Reading the interface between a minibinder and FlgN

The surface this minibinder covers on FlgN, a protein from Synergistales, is mostly helical. Leucines and isoleucines line it, with charged and aromatic residues among them, and the target's C-terminal loop completes the site. The binder has 86 residues and meets this surface with its first, third and fourth helices and several loop residues.

Target sequence: MKSSENLALELASVIEEMASRLEGIAGLLKKERRLIGGGDYLALQNAIKELERSASDFLSLEGNRDRLAREISALLHCEPKISALASCTDEAEAAALLEAAKKLQSSMAVLKSELDITSRLLDESKRYGEMILSQLSSLAGGGTFSIQG

Starting binder sequence: GPPKWFLKFIKFQKKHLNFKFIAKILIKFLESEESEDEAEKKALKEVRGQENMDEENVEFVKELIKNFKSMSPEQRKKLVELLKQV

The predicted pose of the binder on its target:
């Protein structure tokens, strides 16, 4: 049977793994941007599959984080959020939780920035494709179809 | 479930891949030495075989090929050069 201190350290470990996973996802986004301009569609398709797998792994870690936070919350009679759990644990456990949360926060901010950059590139590519479709409509004298997905 | 921002981004990625793949298929059609009927059959088979393609994408390709068949060789050459930039 696990004690509350074992659970708190396990929670901190899961949160650190979540941060590491987000850093890996940010790296995949950087790699992918180099592929967007090229003609290697298999490499781009594989990069997207890696991103989906990493997202699934992150979701699994989030489930573990939620479960552990709820278990600790039940044992210590506090809310299952990091700030409350840090107030209800000893100094070493609280420090581990808060440091892990800080790393996760930082990794989320970096990932959001990388997502914004890649999304802008994809939007530019889509607008260029729409320009090509307009030229097709002009040349053929027919209607234009929008690529919505 | 997964975070909304991640799902939304994955959907953008897949639309982008689909659009690039369609452009590549249309180039193959325009440059094919086969009859237009055989080239069209191959193009539609490739689109249907691609993961994440739906019937709307197939109909879109059909309509573009229909328009391409009425184009002059010079118009087709310009179109290939434009599609290579997608």
């Amino acid at each position: 049977m696990k004690s509350s201190e074992n659970l708190a350290l396990e929670l901190a470990s899961v949160i650190e793994e979540m941060a590491s996973r987000l850093e890996g996802i940010a790296g995949l986004l950087k790699k992918e941007r180099r592929l967007i301009g090229g003609g290697d569609y298999l490499a781009l398709q594989n990069a997207i599959k890696e991103l989906e797998r990493s997202a699934s792994d992150f979701l699994s870690l989030e489930g573990n984080r939620d479960r552990l936070a709820r278990e600790i919350s039940a044992l210590l009679h506090c809310e299952p959020k990091i700030s409350a759990l840090a107030s209800c644990t000893d100094e070493a456990e609280a420090a581990a939780l808060l440091e892990a949360a800080k790393k996760l926060q930082s990794s989320m901010a970096v990932l959001k920035s990388e997502l914004d950059i890649t999304s802008r590139l994809l939007d530019e590519s889509k607008r260029y494709g729409e320009m090509i479709l307009s030229q097709l409509s002009s040349l053929a004298g027919g209607g234009t179809f929008s690529i919505q997905g | 479930g997964p975070p909304k921002w991640f799902l939304k981004f994955i959907k953008f990625q897949k639309k982008h891949l689909n659009f690039k793949f369609i452009a590549k298929i249309l180039i193959k059609f325009l440059e094919s030495e086969e009859s237009e009927d055989e080239a069209e059959k191959k193009a539609l088979k490739e689109v249907r075989g691609q993961e994440n393609m739906d019937e709307e994408n197939v109909e879109f390709v059909k309509e573009l090929i229909k328009n391409f068949k009425s184009m002059s060789p010079e118009q087709r050459k310009k179109l290939v050069e434009l599609l290579k930039q997608v």

Every structure and every effect on binding described here comes from computation, not from an experiment. Each round makes replacements in the baseline, meaning the best binder so far.

What happens when F9V and L79M are made together? The variant underperforms in silico and is set aside. In the baseline, binder F9 in helix 1 sits among target L29, L51, L115, T118 and L122, while binder L79 in helix 4 meets target L136. The variant cannot be placed reliably on the target, and the two effects cannot be separated.

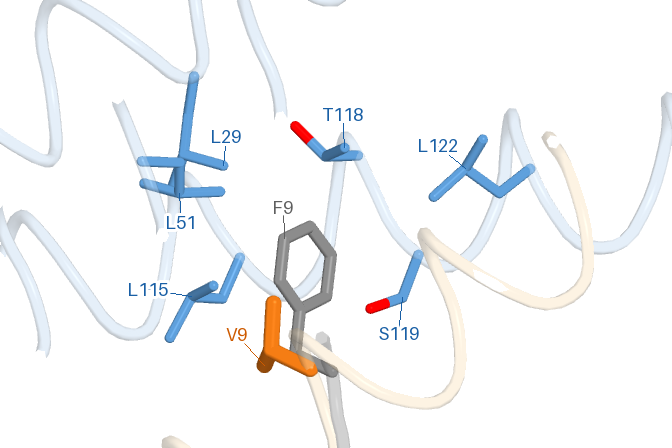
F9V is shown near target L29, L51, L115, T118 and L122, with the old side chain gray, the new one orange and target residues blue. Here and below, any dashes link polar atoms that lie close in one sampled model; some don't hold up in repeat predictions, and the text doesn't count them.

How does F9L fare alongside F60P? Predicted affinity falls, so the baseline stands. Leucine keeps binder position 9 hydrophobic, while proline removes the ring that rests on target L133. Proline also lacks a backbone hydrogen-bond donor and may disturb helix 3, though no dependable model of the complex confirms this.

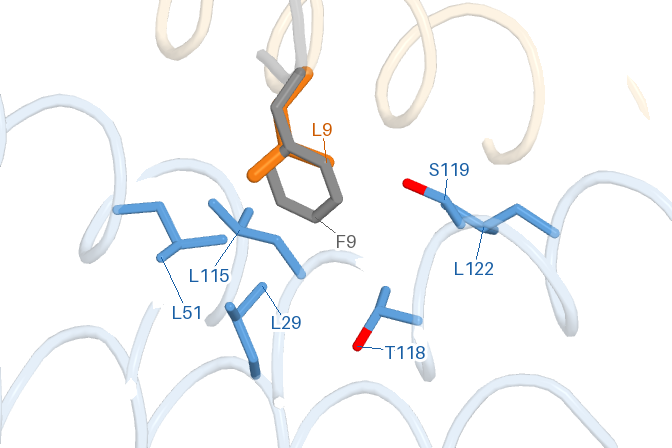
F9L is shown with target L29, L51, L115, T118 and L122.

What does F60I do alone? Computed binding is about the same, and the binder keeps F60. Isoleucine trades contact with target L133 for contact with F145 in the target's terminal loop, suggesting that one hydrophobic contact can stand in for another here.

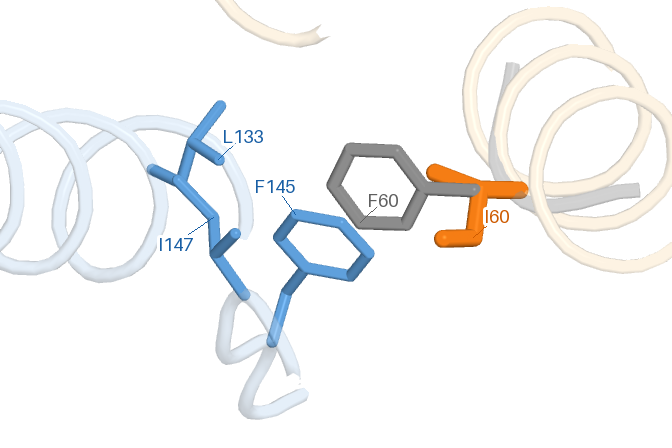
F60I is shown with target L133, F145 and I147.

What follows from reversing a charge in helix 1 with K14E? The result is a poorer predicted binder and is dropped. Binder K14 forms a salt bridge with target E52. The variant's placement is uncertain, but glutamate would plausibly turn that attraction into repulsion.

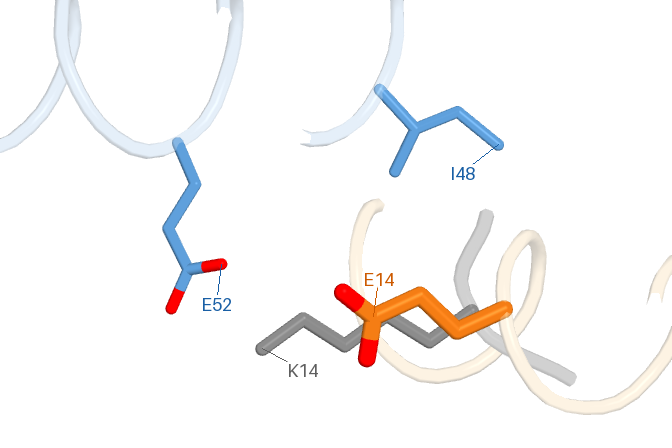
K14E is shown with target I48 and E52.

And the opposite reversal in helix 3, E63K? Predicted affinity holds level, leaving the baseline in place. Binder E63 lies against target F145, whereas lysine finds no lasting partner. Elsewhere, binder K20 gains a hydrogen bond to the backbone of target G38 and contact with target L44, while binder E51 loses its salt bridge to target K49. These shifts may cancel.

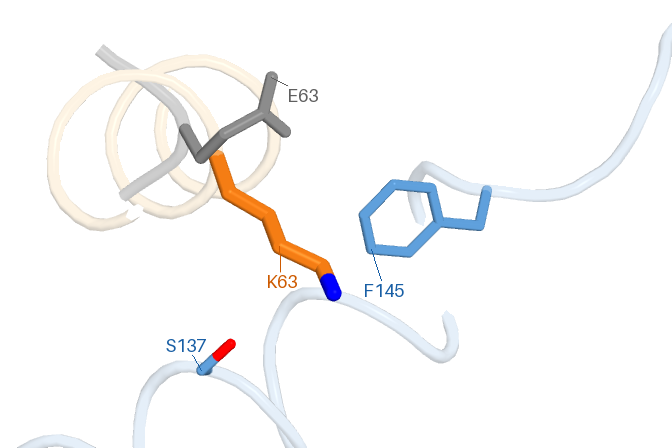
E63K is shown with target S137 and F145.

How does helix 1 respond to W5K? This variant outperforms the baseline in silico and takes its place. The tryptophan lies against target L111 and L115, yet the lysine makes no consistent contact, so local packing does not explain the gain. Farther away, binder Q50 now touches and hydrogen-bonds to target Y41 as binder K24 leaves it, and binder L79 reaches target L139.

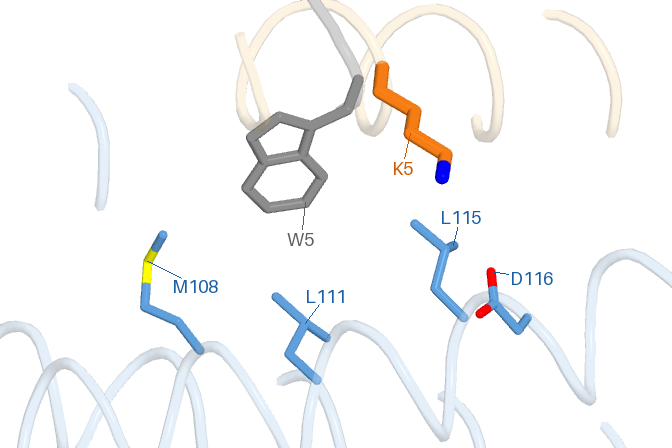
W5K is shown with target M108, L111, L115 and D116.

What comes of pairing F21N with M71V? Computed binding scarcely moves, and neither is kept. In helix 1, asparagine gives up the contact of binder F21 with target Y41. At binder loop position 71, the shorter valine retains target A140 but loses L139. Other contacts rearrange, including binder K20 moving against target Y41, which may compensate.

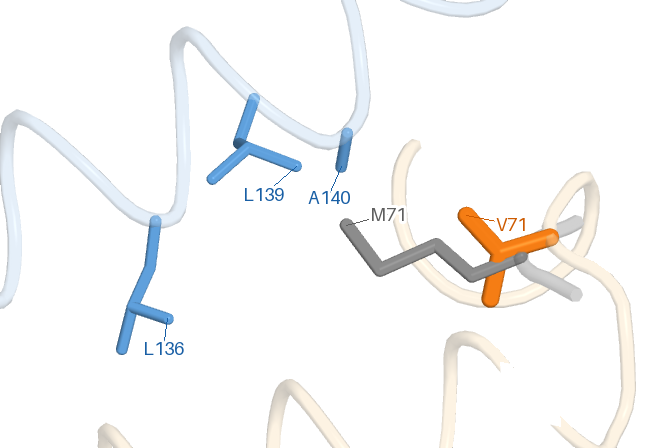
M71V is shown with target L136, L139 and A140.

What does F9V do by itself? It performs about as well as the baseline in silico and is not adopted. The ring spans target L29, L115, T118, S119 and L122, whereas valine reaches only L115. Neighbors may make up the difference, since binder K5 gains target L115 and binder F6 gains target L22 and F58. The large ring appears dispensable in this background.

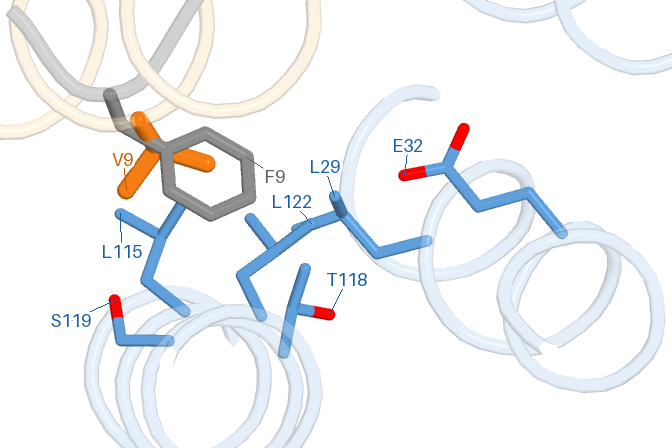
F9V is shown with target L29, L115, T118, S119 and L122.

Do Q13H and K15N, both in helix 1, change the picture? Predicted affinity is essentially unchanged, so the baseline stays. Histidine preserves the glutamine's hydrogen bond to target E32 and its packing against target I48 and L122, apparently filling the same role. Asparagine loses the contact of binder K15 with target G149, at no evident cost to the pair.

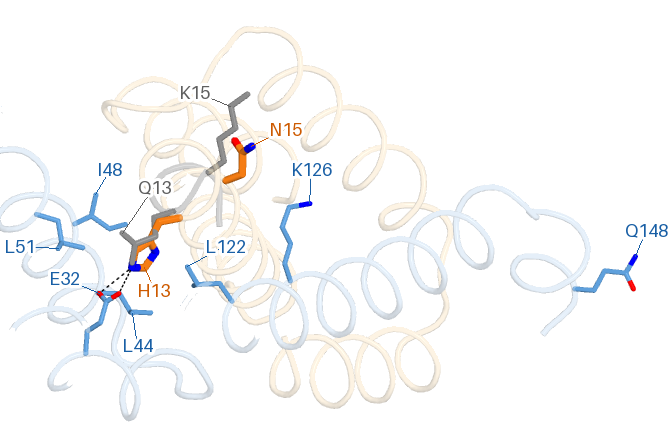
Q13H and K15N are shown with target E32, I48, L122, K126 and Q148.

What is the effect of I10K in helix 1? Computed binding goes down sharply, and the binder retains I10. The isoleucine touches target E52, beside the hydrophobic L51. Lysine might seem a natural partner for glutamate, but the variant has no trustworthy placement. One interpretation is that this site needs nonpolar packing and penalizes a partly buried charge.

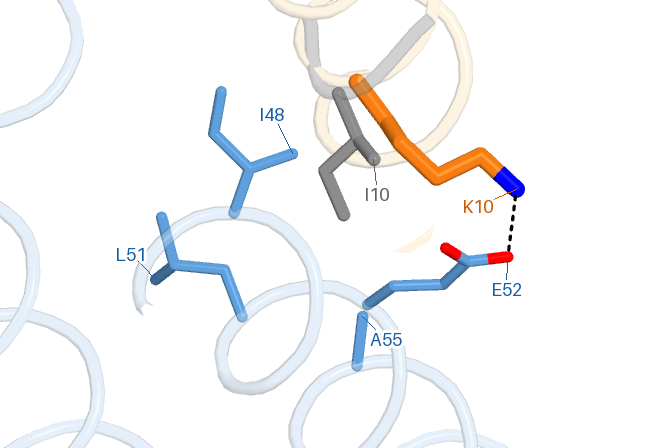
I10K is shown with target I48, L51, E52 and A55.

How do L17I and N67I perform together? They give a poorer predicted binder and are discarded. Binder L17 in helix 1 nestles among target Y41, L44, Q45 and I48, and binder N67 in helix 3 touches target A140. Isoleucine branches close to the backbone and may fit either helical site less well, but the new contacts cannot be determined.

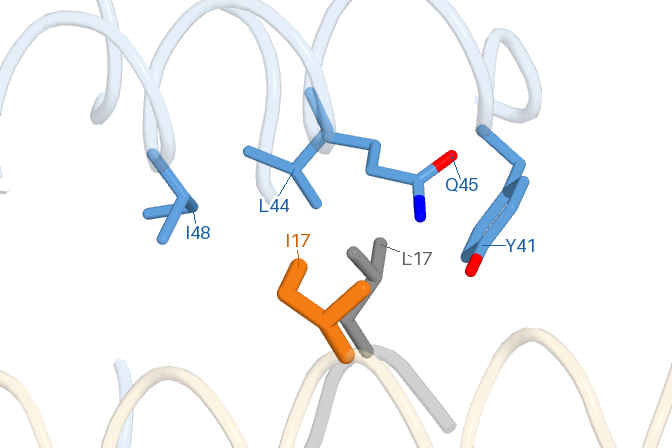
L17I is shown with target Y41, L44, Q45 and I48.

What about Q50N with L83P? Predicted affinity falls steeply, and the baseline is unchanged. Binder loop residue Q50 hydrogen-bonds to target Y41, while binder L83 only grazes target I132 and L136. The shorter asparagine might miss that bond, and proline might distort helix 4. With no reliable structure for the pair, either could be responsible.

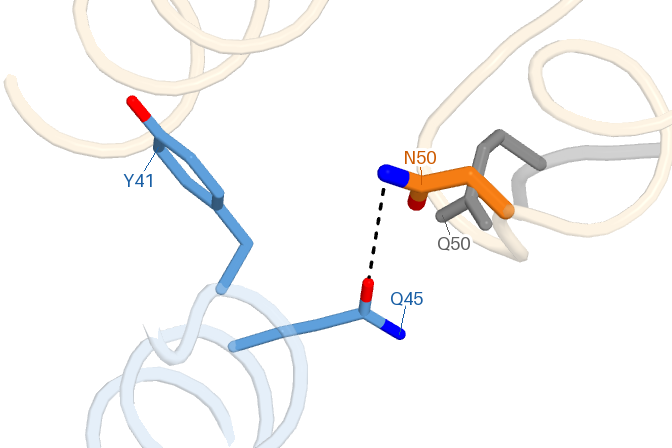
Q50N is shown with target Y41 and Q45.

Where do P2M and L79A lead? Computed binding goes up by a large margin, and both enter the baseline. In the binder's opening loop, proline touches target M108, whereas the longer, flexible methionine lies against target F58. At binder position 79, alanine only brushes target L136 and L139, which leucine contacts fully. However, binder Q75 gains a hydrogen bond to the backbone of target L139, and binder K78 and L82 gain target L139 and L136, respectively. A smaller side chain may let helix 4 settle better, though neither replacement can be credited alone.

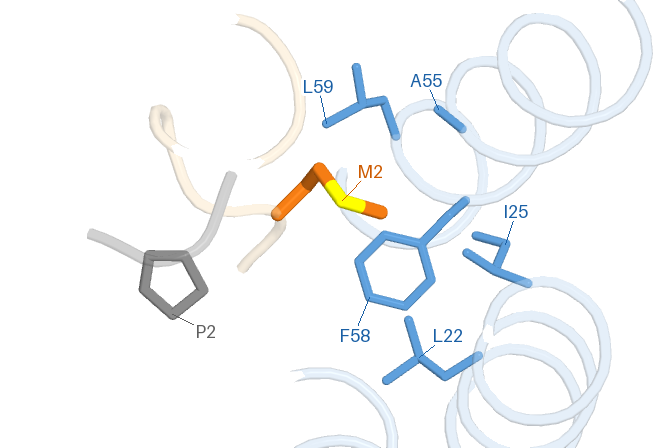
P2M is shown with target L22, I25, A55, F58 and L59, with the old binder laid onto the new pose.

Does V86I matter at the binder's C-terminus? The two designs are about even in silico, so valine stays. Both side chains rest on target I132, and the extra carbon finds no new partner.

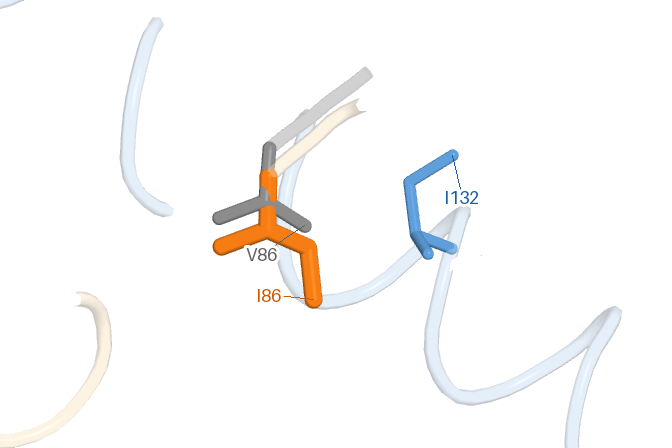
V86I is shown with target I132.

What does F21I bring to helix 1? Predicted affinity rises, and the replacement is carried forward. Isoleucine keeps the contact with target Y41, so an aromatic ring seems unnecessary. The benefit may be indirect: binder P3 gains target M108 and L111, and binder F6 gains target L29, although binder F12 loses target D123.

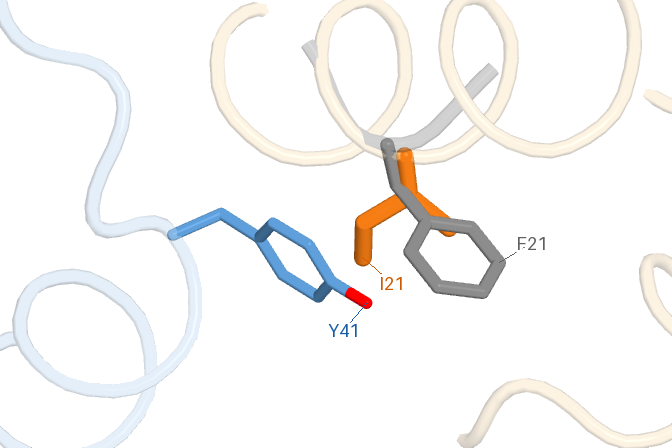
F21I is shown with target Y41.

How does F9V fare when paired with N67L? The combination is a better predicted binder and becomes the baseline. Valine keeps target L115 and T118 from the ring's wider set of partners, while binder K5 gains target L115 and D116. At binder position 67, leucine retains target A140 and exchanges target F145 for L136, a plausible match for a nonpolar side chain. The earlier neutral result for F9V points toward N67L, but that came from a different baseline.

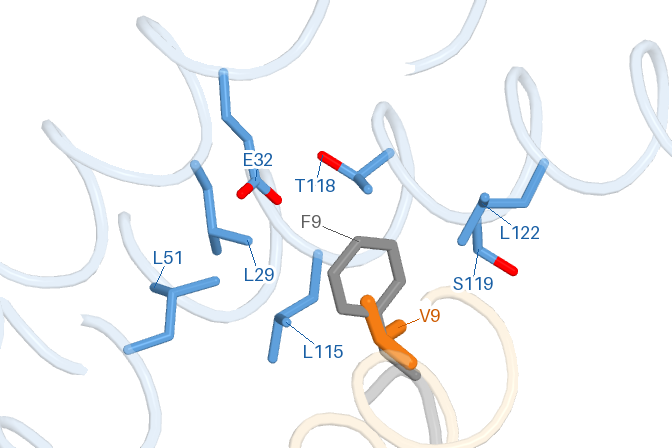
F9V is shown with target L29, L51, L115, T118 and L122.

This design is the best overall and a far better predicted binder than the start. It carries P2M, W5K, F9V, F21I, N67L and L79A, and its interface is modelled with confidence.

Final binder sequence: GMPKKFLKVIKFQKKHLNFKIIAKILIKFLESEESEDEAEKKALKEVRGQENMDEENVEFVKELIKLFKSMSPEQRKKAVELLKQV

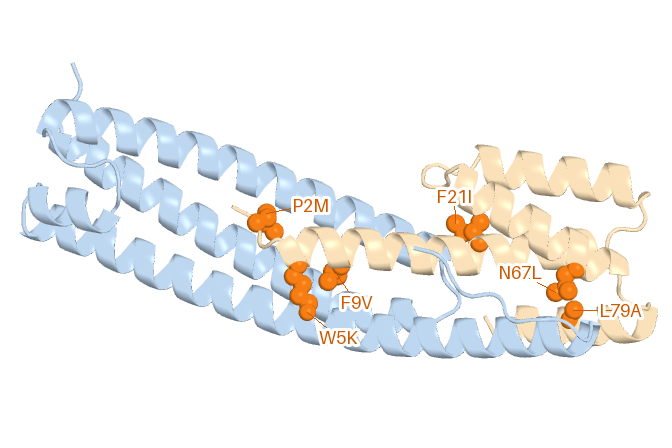
The whole final complex is shown with the target pale blue, the binder pale orange and side chains that differ from the start as orange spheres.

For this target, the predictions favor a binder whose first helix carries much of the interface. Hydrophobic side chains at binder positions 6, 9, 10 and 17 cover a patch that includes target I25, L44, I48, L51 and L115. Bulk is not always needed: valine suffices at binder position 9, isoleucine is preferred to phenylalanine at 21, and lysine to tryptophan at 5. The target's acidic residues are met by polar partners, with binder K5 at target D116, a hydrogen-bond donor at binder position 13 facing target E32, and binder K14 at target E52.

Beyond that helix, the best predicted binder sets its M2 against target F58, places nonpolar residues at positions 60 and 67 against target L133 and L136, and has a small residue at 79. The support for positions 2, 67 and 79 comes only from paired replacements. The predictions argue against lysine at binder position 10 and glutamate at 14 and, less certainly, against proline within helices 3 and 4 or isoleucine at both 17 and 67.